The starting design is a 70-residue minibinder that lays its β-strands against a flavin reductase family protein from Chloroflexota. Everything said here about structure and binding comes from computed predictions rather than measurements.

Target sequence: MRQVTPQEALSRKYPEWIVLVVSCAANGQVNVMPAGWSMVCSAKPPLYAVSVSPKRFTHKAILDSRAFVIAAPGPDMGEAVWYTGNHSGYDGDKMPASGLKTRPGTATPVPLIEGAVFNLECRLVQQVETGDHTVFVGEIVAAHVDDSVEGRLMNFGDGIYGLAQLVESTRYEAK

Starting binder sequence: KIYEIDLYTAKGEFLRQSFFPEGEDLEEKLLKIIKKQDADEYLVEVEDRQGNAVKYFVIKEGDKVKIIKL

Predicted complex (target, then binder):
Amino acid sequence: MRQVTPQEALSRKYPEWIVLVVSCAANGQVNVMPAGWSMVCSAKPPLYAVSVSPKRFTHKAILDSRAFVIAAPGPDMGEAVWYTGNHSGYDGDKMPASGLKTRPGTATPVPLIEGAVFNLECRLVQQVETGDHTVFVGEIVAAHVDDSVEGRLMNFGDGIYGLAQLVESTRYEAK
Amino acid sequence: KIYEIDLYTAKGEFLRQSFFPEGEDLEEKLLKIIKKQDADEYLVEVEDRQGNAVKYFVIKEGDKVKIIKL
């Protein structure tokens, strides 16, 4: 084992799960940003946290609307994840070129992503400044699942996306 | 390769971010994003995703920009 910088160590975290953070700006612009820095952070109440740079359009949109959607990307969404991660909502509406389709939310003004494994409608309940990012904590006030969506998209780094795959499987059970 | 452009006021207040594909014209890109801004002077940071950054002082002069590497 050799000692390294935090940056070098964290570069080894790939592949990792990635989500789409959906927001709606005050002017009605829908924005989607991929995020790897997210987690379920409470069961009761159900809370979801996502770390967002103040430099991202999503940051302002969440602060203004106090809501966001967490969408788990479908297996065919690698290009959309890459595109939305490499284009800014500050440069204009990126939804048409992303190829993502939306439908209205049920509990928040933020739309849902069609073809996602799930969509979590989150109401902002807390924000924490964590160095150069803000952790937004949302209560999941509505949740949606598409059981027809199979496969789980993973971020391999360097613009490479792939599906999670069981290579060899062992079920571990209590004796 | 895609770089991040961070635009700040001359006093260091964040204004907006954009993305900059390698090989595109930086002057043309800066003119486009600064054209909609009110001030004449800006700080700009162009960074890769490995933590390396180049800083510029940018001056809006009519329909052109003057770019000074810091």
């Amino acid at each position: 084992m050799r000692q390294v910088t935090p940056q070098e160590a964290l570069s080894r975290k790939y592949p990792e799960w990635i989500v789409l953070v959906v927001s709606c700006a005050a002017n009605g612009q829908v924005n989607v940003m991929p995020a790897g820095w997210s987690m379920v952070c409470s069961a009761k109440p159900p809370l979801y946290a996502v770390s967002v740079s103040p430099k991202r359009f999503t940051h302002k949109a969440i602060l203004d609307s106090r809501a966001f959607v967490i969408a788990a990307p479908g297996p065919d969404m690698g290009e959309a994840v890459w595109y939305t991660g490499n284009h800014s909502g500050y440069d204009g509406d990126k939804m048409p070129a992303s190829g993502l389709k939306t439908r209205p939310g049920t509990a928040t003004p933020v739309p849902l992503i069609e073809g996602a494994v799930f969509n979590l409608e989150c109401r902002l309940v807390q924000q924490v400044e964590t160095g150069d990012h803000t952790v937004f904590v949302g209560e999941i006030v509505a949740a949606h699942v598409d059981d027809s969506v199979e496969g789980r998209l993973m971020n391999f780094g360097d613009g490479i996306y792939g599906l999670a795959q069981l290579v060899e499987s062992t079920r571990y059970e209590a004796k | 390769k895609i770089y991040e452009i961070d635009l700040y006021t001359a006093k260091g207040e964040f204004l907006r971010q954009s993305f900059f594909p390698e090989g595109e014209d930086l002057e043309e890109k800066l003119l486009k994003i600064i054209k909609k801004q009110d001030a004449d002077e800006y700080l700009v940071e162009v960074e890769d995703r490995q933590g390396n950054a180049v800083k510029y002082f940018v001056i809006k002069e009519g329909d052109k920009v003057k770019i000074i590497k810091l």

The binder's first strand sets Ile2 against the target's Trp82 and Asn86, and forms salt bridges from Glu4 to Arg56 and from Asp6 to Lys55. Its second strand, including Arg16, Gln17, Ser18 and Phe19, runs along the target from Asn86 to Asp91. Every mutation below is in the binder.

## Binder positions 19 and 45

Assume F19Y and E45Q are introduced. Is binding predicted to drop?

Result: Yes, it is predicted to drop. Phe19, on the second strand, rests against the target's Arg56, Asn86, His87 and Ser88, while Glu45, on the third, grazes Lys55. The variant adds a hydroxyl to one and removes the charge from the other. It has no reliable pose, so contacts cannot explain the loss.

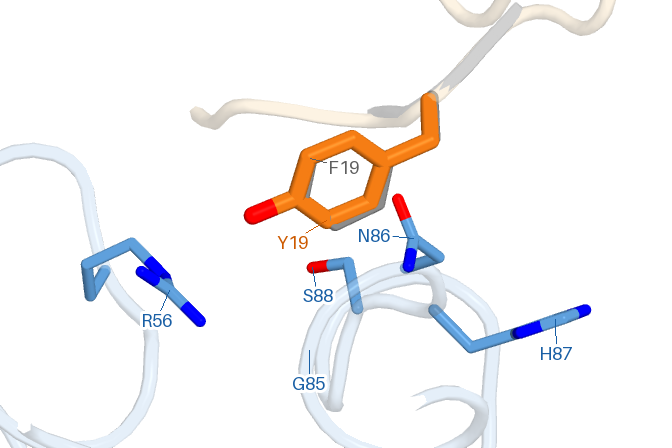
F19Y near the target's Arg56 and Gly85 to Ser88, with the old side chain gray, the new one orange and target residues blue. Dashes in these pictures mark polar contacts in a single prediction; the description keeps to bonds found in a majority of the models.

## Binder positions 4 and 29

Do E4W and K29R improve recognition of the target?

Result: No, predicted recognition worsens. Trp4 gives up the salt bridge to the target's Arg56 and finds no lasting contact, while Arg29, in the binder's helix, keeps the bridge to Asp91. The lost charge pair is the likelier cause, outweighing small gains by the binder's Phe14 and Phe19.

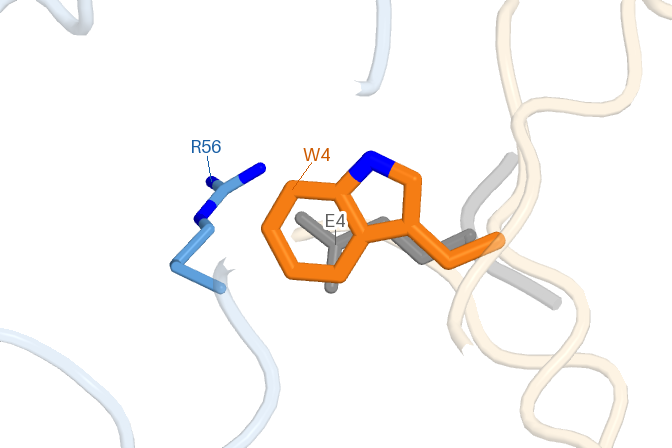
E4W beside the target's Arg56.

## Binder positions 49 and 50

How would you describe the impact of R49Y and Q50I on binding?

Result: Strongly negative, the predictions suggest. In the starting design, this binder loop hydrogen-bonds through Arg49 to the target's Asn86 and the backbone of Gly85, and through the Gln50 backbone to Gln7. The variant cannot be placed with confidence. Arginine's long reach and hydrogen-bond donors may matter despite the like charge of the target's nearby Arg56.

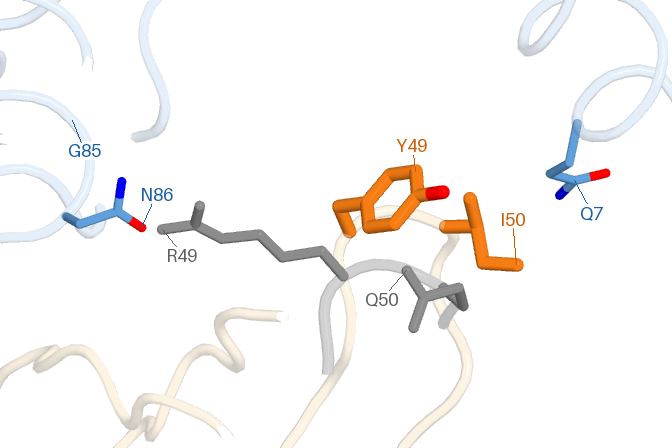
R49Y and Q50I with the target's Gln7, Gly85 and Asn86.

## Binder positions 4 and 45

Tell me whether E4K and E45D affect how the binder binds.

Result: They seem to: predicted binding weakens, and no dependable pose emerges. Lys4 puts a positive charge where glutamate paired with the target's Arg56, which plausibly causes repulsion. Asp45 also shortens an acid near Lys55, and the two effects cannot be separated.

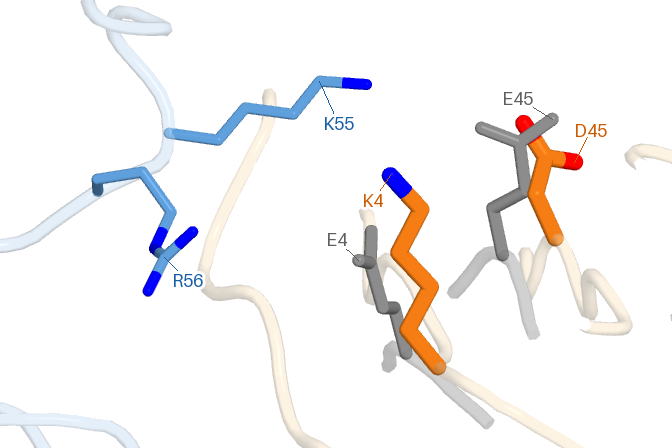
E4K and E45D near the target's Lys55 and Arg56.

## Binder positions 18 and 21

Consider S18T and P21F. Do they raise, lower or preserve binding?

Result: They raise predicted binding, making this the best design so far, and both are carried forward. Thr18 keeps serine's hydrogen bond to the target's Asp91, and its branched shape generally suits a strand. Phe21 brushes Trp82, Asn86 and His87, where proline made no lasting contact. The binder's Phe14 also gains packing on Tyr90, and its Glu45 a salt bridge to Lys55. Either mutation could be responsible.

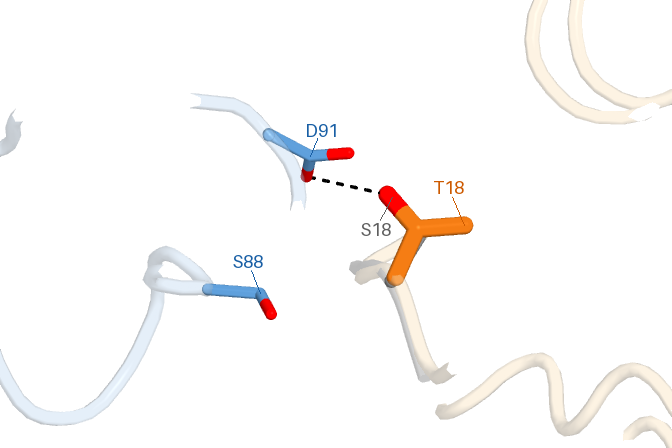
S18T with the target's Ser88 and Asp91.

## Binder positions 15 and 19

Suppose L15Y and F19L are introduced. Is binding expected to fall?

Result: Yes, it is predicted to fall sharply, leaving no trustworthy pose. Leu15 only skims the target's Tyr90, whereas Phe19 lies against Asn86, His87 and Ser88. Leucine may cover that stretch less well than a flat ring, though the bulkier Tyr15 could also contribute.

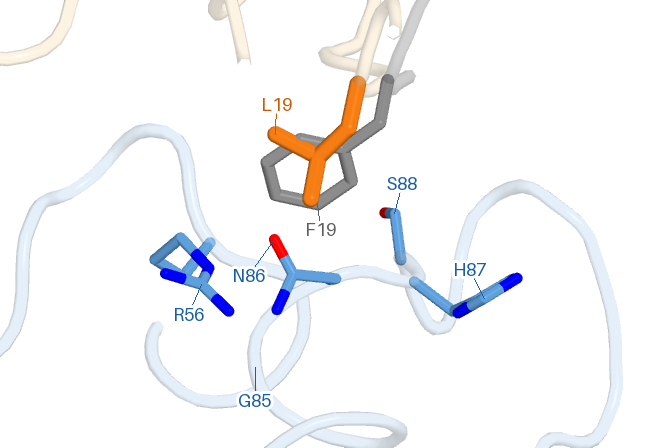
F19L near the target's Arg56 and Gly85 to Ser88.

## Binder positions 14 and 21

Do F14L and F21W confer better recognition of the target?

Result: No, predicted recognition is much worse. Leu14, in a loop, still touches the target's Lys55 but loses phenylalanine's contact with Tyr90. Trp21 presses more fully on Trp82 and Asn86, while the binder's Gln50 loses its backbone hydrogen bond to Gln7. The larger ring may shift the binder, or position 14 may need phenylalanine.

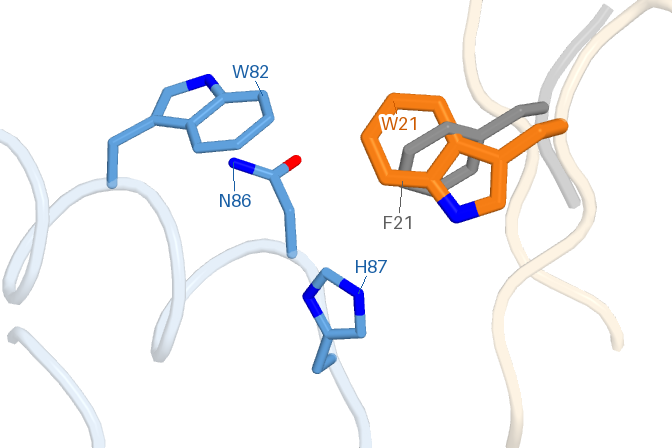
F21W with the target's Trp82, Asn86 and His87.

## Binder positions 17 and 19

What impact do Q17D and F19Y have on binding?

Result: A positive one, by prediction, and both are kept in the new best design so far. Gln17 leaned on the target's Lys55 and hydrogen-bonded to Arg56. Asp17 instead forms a salt bridge with Arg56 and adds a hydrogen bond to Ser88, retaining the backbone bond there. Tyr19 packs as phenylalanine did, though the binder's Phe14 leaves Tyr90.

The new polar contacts make Asp17 the likelier contributor, but it is not tested alone. F19Y fared worse earlier alongside E45Q, so its surroundings seem to matter.

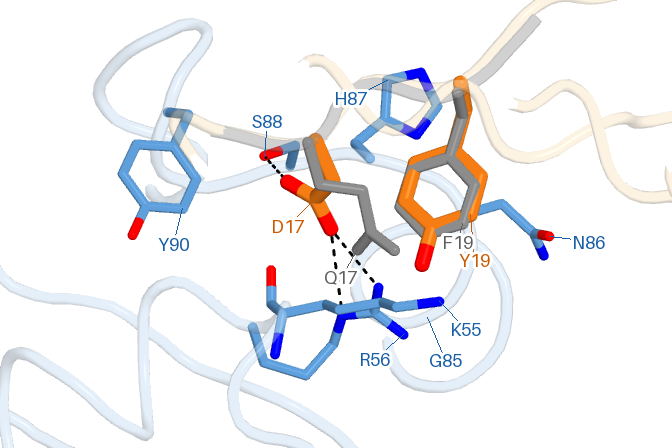
F19Y and Q17D with the target's Lys55, Arg56, Gly85 to Ser88, and Tyr90.

## Binder positions 4 and 14

Do E4D and F14H affect how the binder binds?

Result: Apparently so: predicted binding weakens greatly. Asp4 still pairs with the target's Arg56, and His14 still rests on Lys55, so the contacts do not explain the loss. The shorter acid may strain the salt bridge, or the more polar ring may suit lysine's hydrocarbon stem less well.

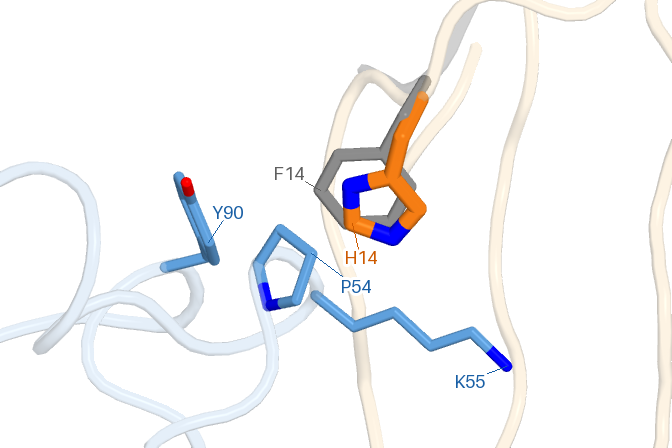
F14H with the target's Pro54, Lys55 and Tyr90.

## Binder positions 16 and 21

Take R16W and F21P. Is binding raised, lowered or preserved?

Result: It is predicted to be much lower. Trp16 still packs on the target's Tyr90 and hydrogen-bonds to Asp91, but lacks arginine's salt bridge to Asp91 and its bond to the Tyr90 backbone. Restoring Pro21 gives up the packing that Phe21 now makes on His87. Both losses could count, and renewed contact between the binder's Phe14 and Tyr90 does not compensate.

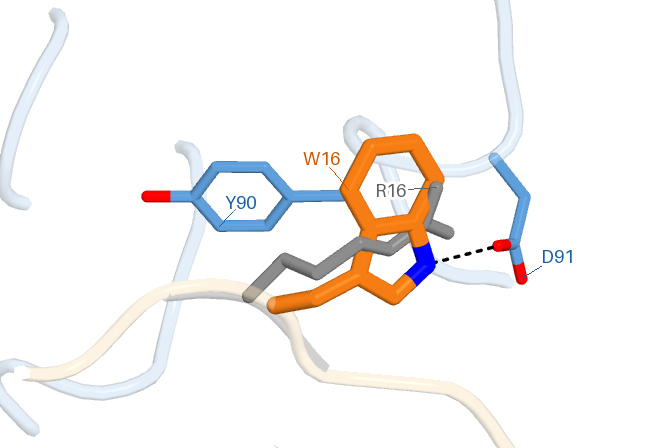
R16W with the target's Tyr90 and Asp91.

## Binder positions 17 and 18

Assume D17M and T18S are made. Is binding predicted to drop?

Result: Yes, a steep drop is predicted. Met17 lies against the target's Lys55 but loses the salt bridge to Arg56 and both hydrogen bonds to Ser88. Ser18 keeps the bond to Asp91, and the binder's Tyr19 gains one to the Gly85 backbone. This points to the loss of Asp17 as the main cost.

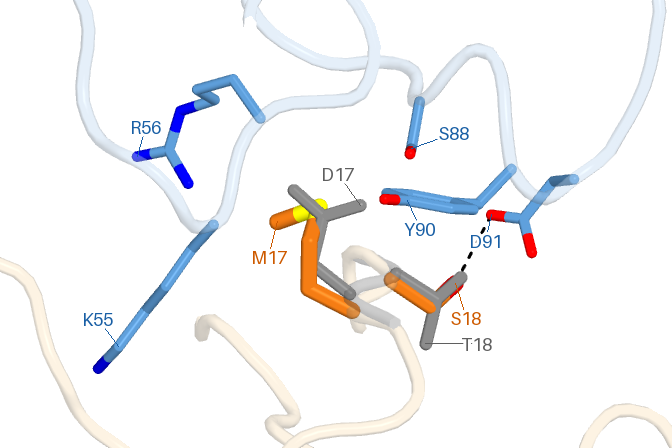
D17M and T18S with the target's Lys55, Arg56, Ser88, Tyr90 and Asp91.

## Binder positions 4 and 15

Is the target recognized better with E4Q and L15V?

Result: No, predicted recognition declines. Gln4 reduces the salt bridge with the target's Arg56 to a hydrogen bond, while Val15 grazes Tyr90 just as leucine did. Since glutamine is about the size of glutamate, the missing charge is the probable cause.

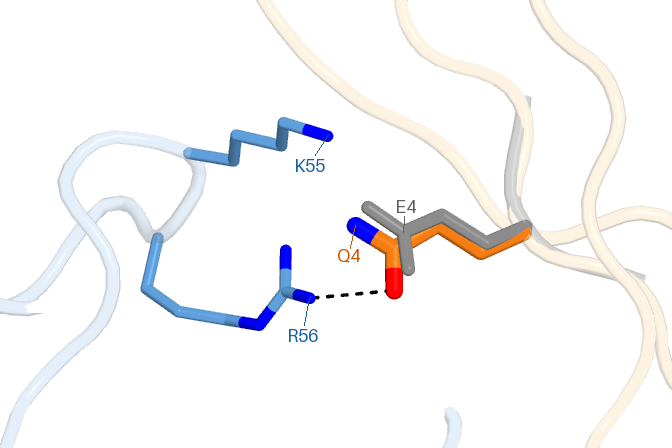
E4Q near the target's Lys55 and Arg56.

## Binder positions 8 and 19

How would you describe the effect of Y8S and Y19D on binding?

Result: Very negative, according to the prediction, which offers no reliable pose. Tyr8, on the first strand, has only slight contact with the target's Lys55, while Tyr19 covers Asn86, His87 and Ser88. A small charged aspartate probably cannot replace that ring, although losing Tyr8 might also disturb the binder's fold.

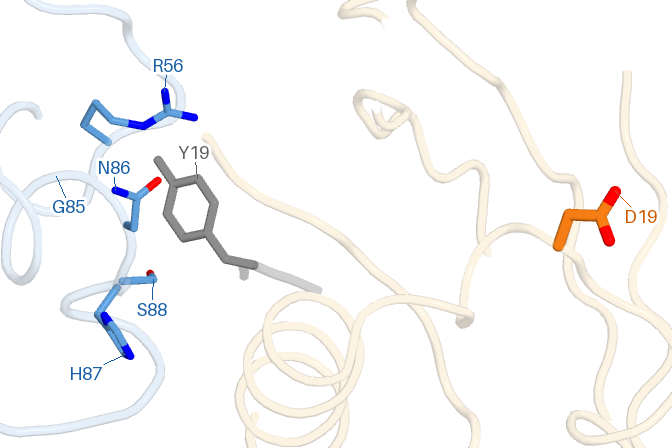
Y19D, laid onto the earlier design's pose, near the target's Arg56 and Gly85 to Ser88.

## Binder positions 16 and 33

Tell me whether R16I and I33L alter binding.

Result: They seem to: predicted binding weakens markedly, and the pose becomes uncertain. Isoleucine at 16 can supply neither arginine's salt bridge to the target's Asp91 nor its hydrogen bond to the Tyr90 backbone. Ile33, in the binder's helix, lies at the fringe of Asp91 and changes only modestly, so position 16 is the likelier culprit.

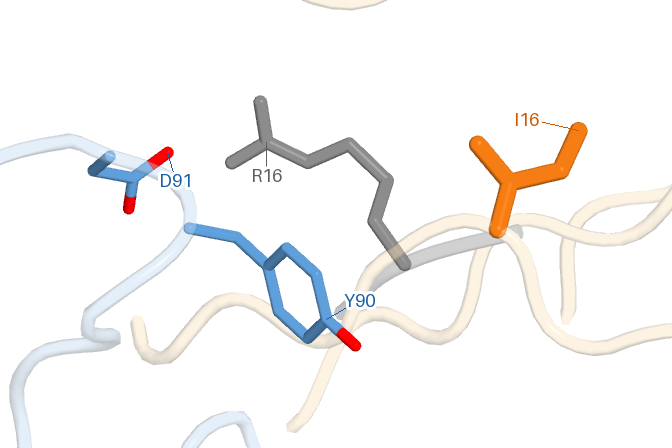
R16I, laid onto the earlier design's pose, with the target's Tyr90 and Asp91.

## Binder positions 6 and 8

Consider D6E and Y8R. Do they raise, lower or preserve binding?

Result: They lower predicted binding. Glu6 keeps the packing and salt bridge with the target's Lys55, Arg8 loses tyrosine's light touch on that lysine, and the binder's Phe14 regains Tyr90. These small shifts give no clear explanation, though extra positive charge near Lys55 may be unfavorable.

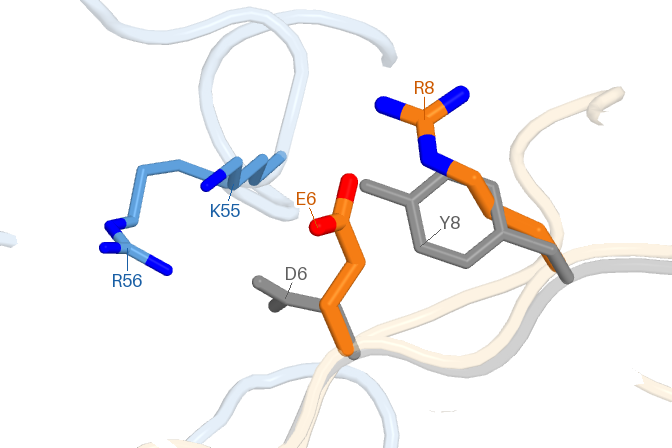
D6E and Y8R near the target's Lys55 and Arg56.

## Binder positions 21 and 47

Suppose F21L and E47K are introduced. Is binding expected to drop?

Result: Yes, it is predicted to drop a long way. Leu21 loses contact with the target's His87. On the third strand, Glu47 now only grazes Lys55, but Lys47 brings a like charge close to it. The binder's Asp17 also loses its backbone bond to Ser88, while Tyr8 gains a hydrogen bond to Lys55. Repulsion and lost packing may both contribute.

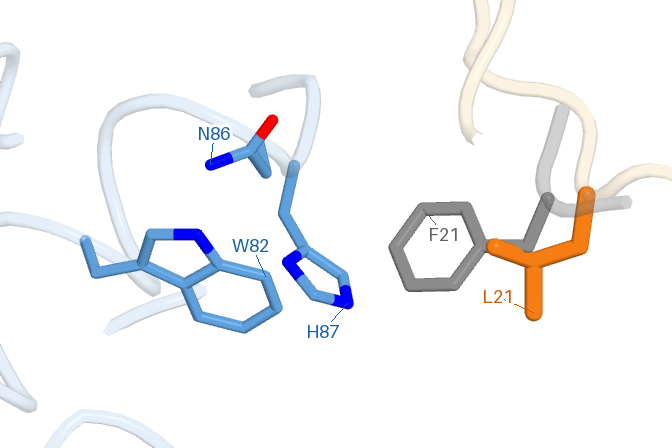
F21L with the target's Trp82, Asn86 and His87.

## Binder positions 2 and 15

Do I2R and L15R improve recognition of the target?

Result: No, recognition is predicted to worsen. Arg2 stays against the target's Asn86 and hydrogen-bonds to it and to the Gly85 backbone, but gives up isoleucine's packing on Trp82. The binder's Phe21 also leaves His87, while Arg15 merely brushes Tyr90, as leucine did. The new hydrogen bonds apparently do not repay the lost nonpolar contact.

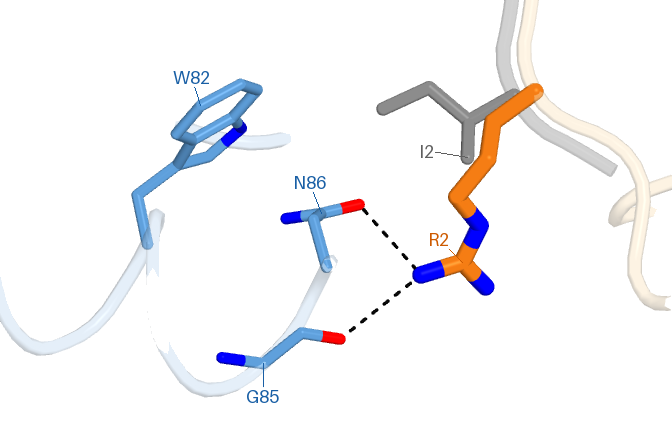
I2R with the target's Trp82, Gly85 and Asn86.

## The overall best design

The best design carries Q17D, S18T, F19Y and P21F, all on the second strand. Its modelled interface is confident, and it is predicted to bind far better than the starting design.

Final binder sequence: KIYEIDLYTAKGEFLRDTYFFEGEDLEEKLLKIIKKQDADEYLVEVEDRQGNAVKYFVIKEGDKVKIIKL

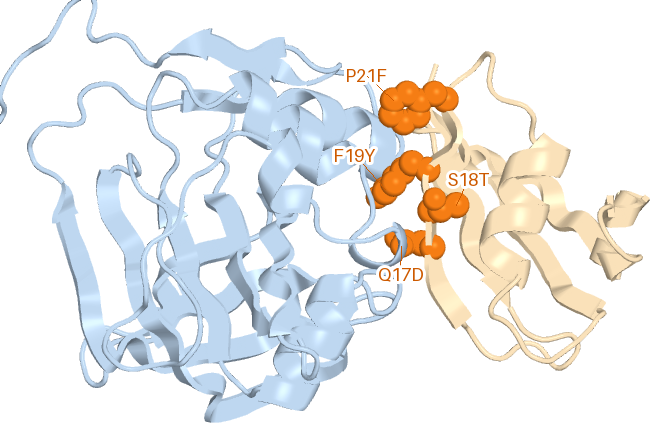
The whole final complex, with the target pale blue, the binder pale orange and the side chains that differ from the start as orange spheres.

## What this target wants from a binder

Because the mutations come in pairs, preferences at single positions are inferences. The predictions favor acids facing the target's two basic loop residues: binder Glu4 and Asp17 for Arg56, and Asp6 and Glu45 for Lys55. Toward the target's Asp91, they favor Arg16, which also holds Tyr90, and a hydroxyl at 18, with threonine in the best design. Binder Arg49 supplies hydrogen bonds to Gly85 and Asn86.

For packing, they favor binder Ile2 on Trp82 and Asn86, Phe14 on Lys55, an aromatic ring at 19 across Asn86 to Ser88, and Phe21 on His87.

They disfavor added positive charge near the target's Lys55 and Arg56, neutral replacements for binder Glu4, Arg16 or Asp17, and loss of the rings at 19 and 21. Even conservative changes call for care, since the variant with Asp4 and His14 keeps its contacts yet is predicted to bind far worse.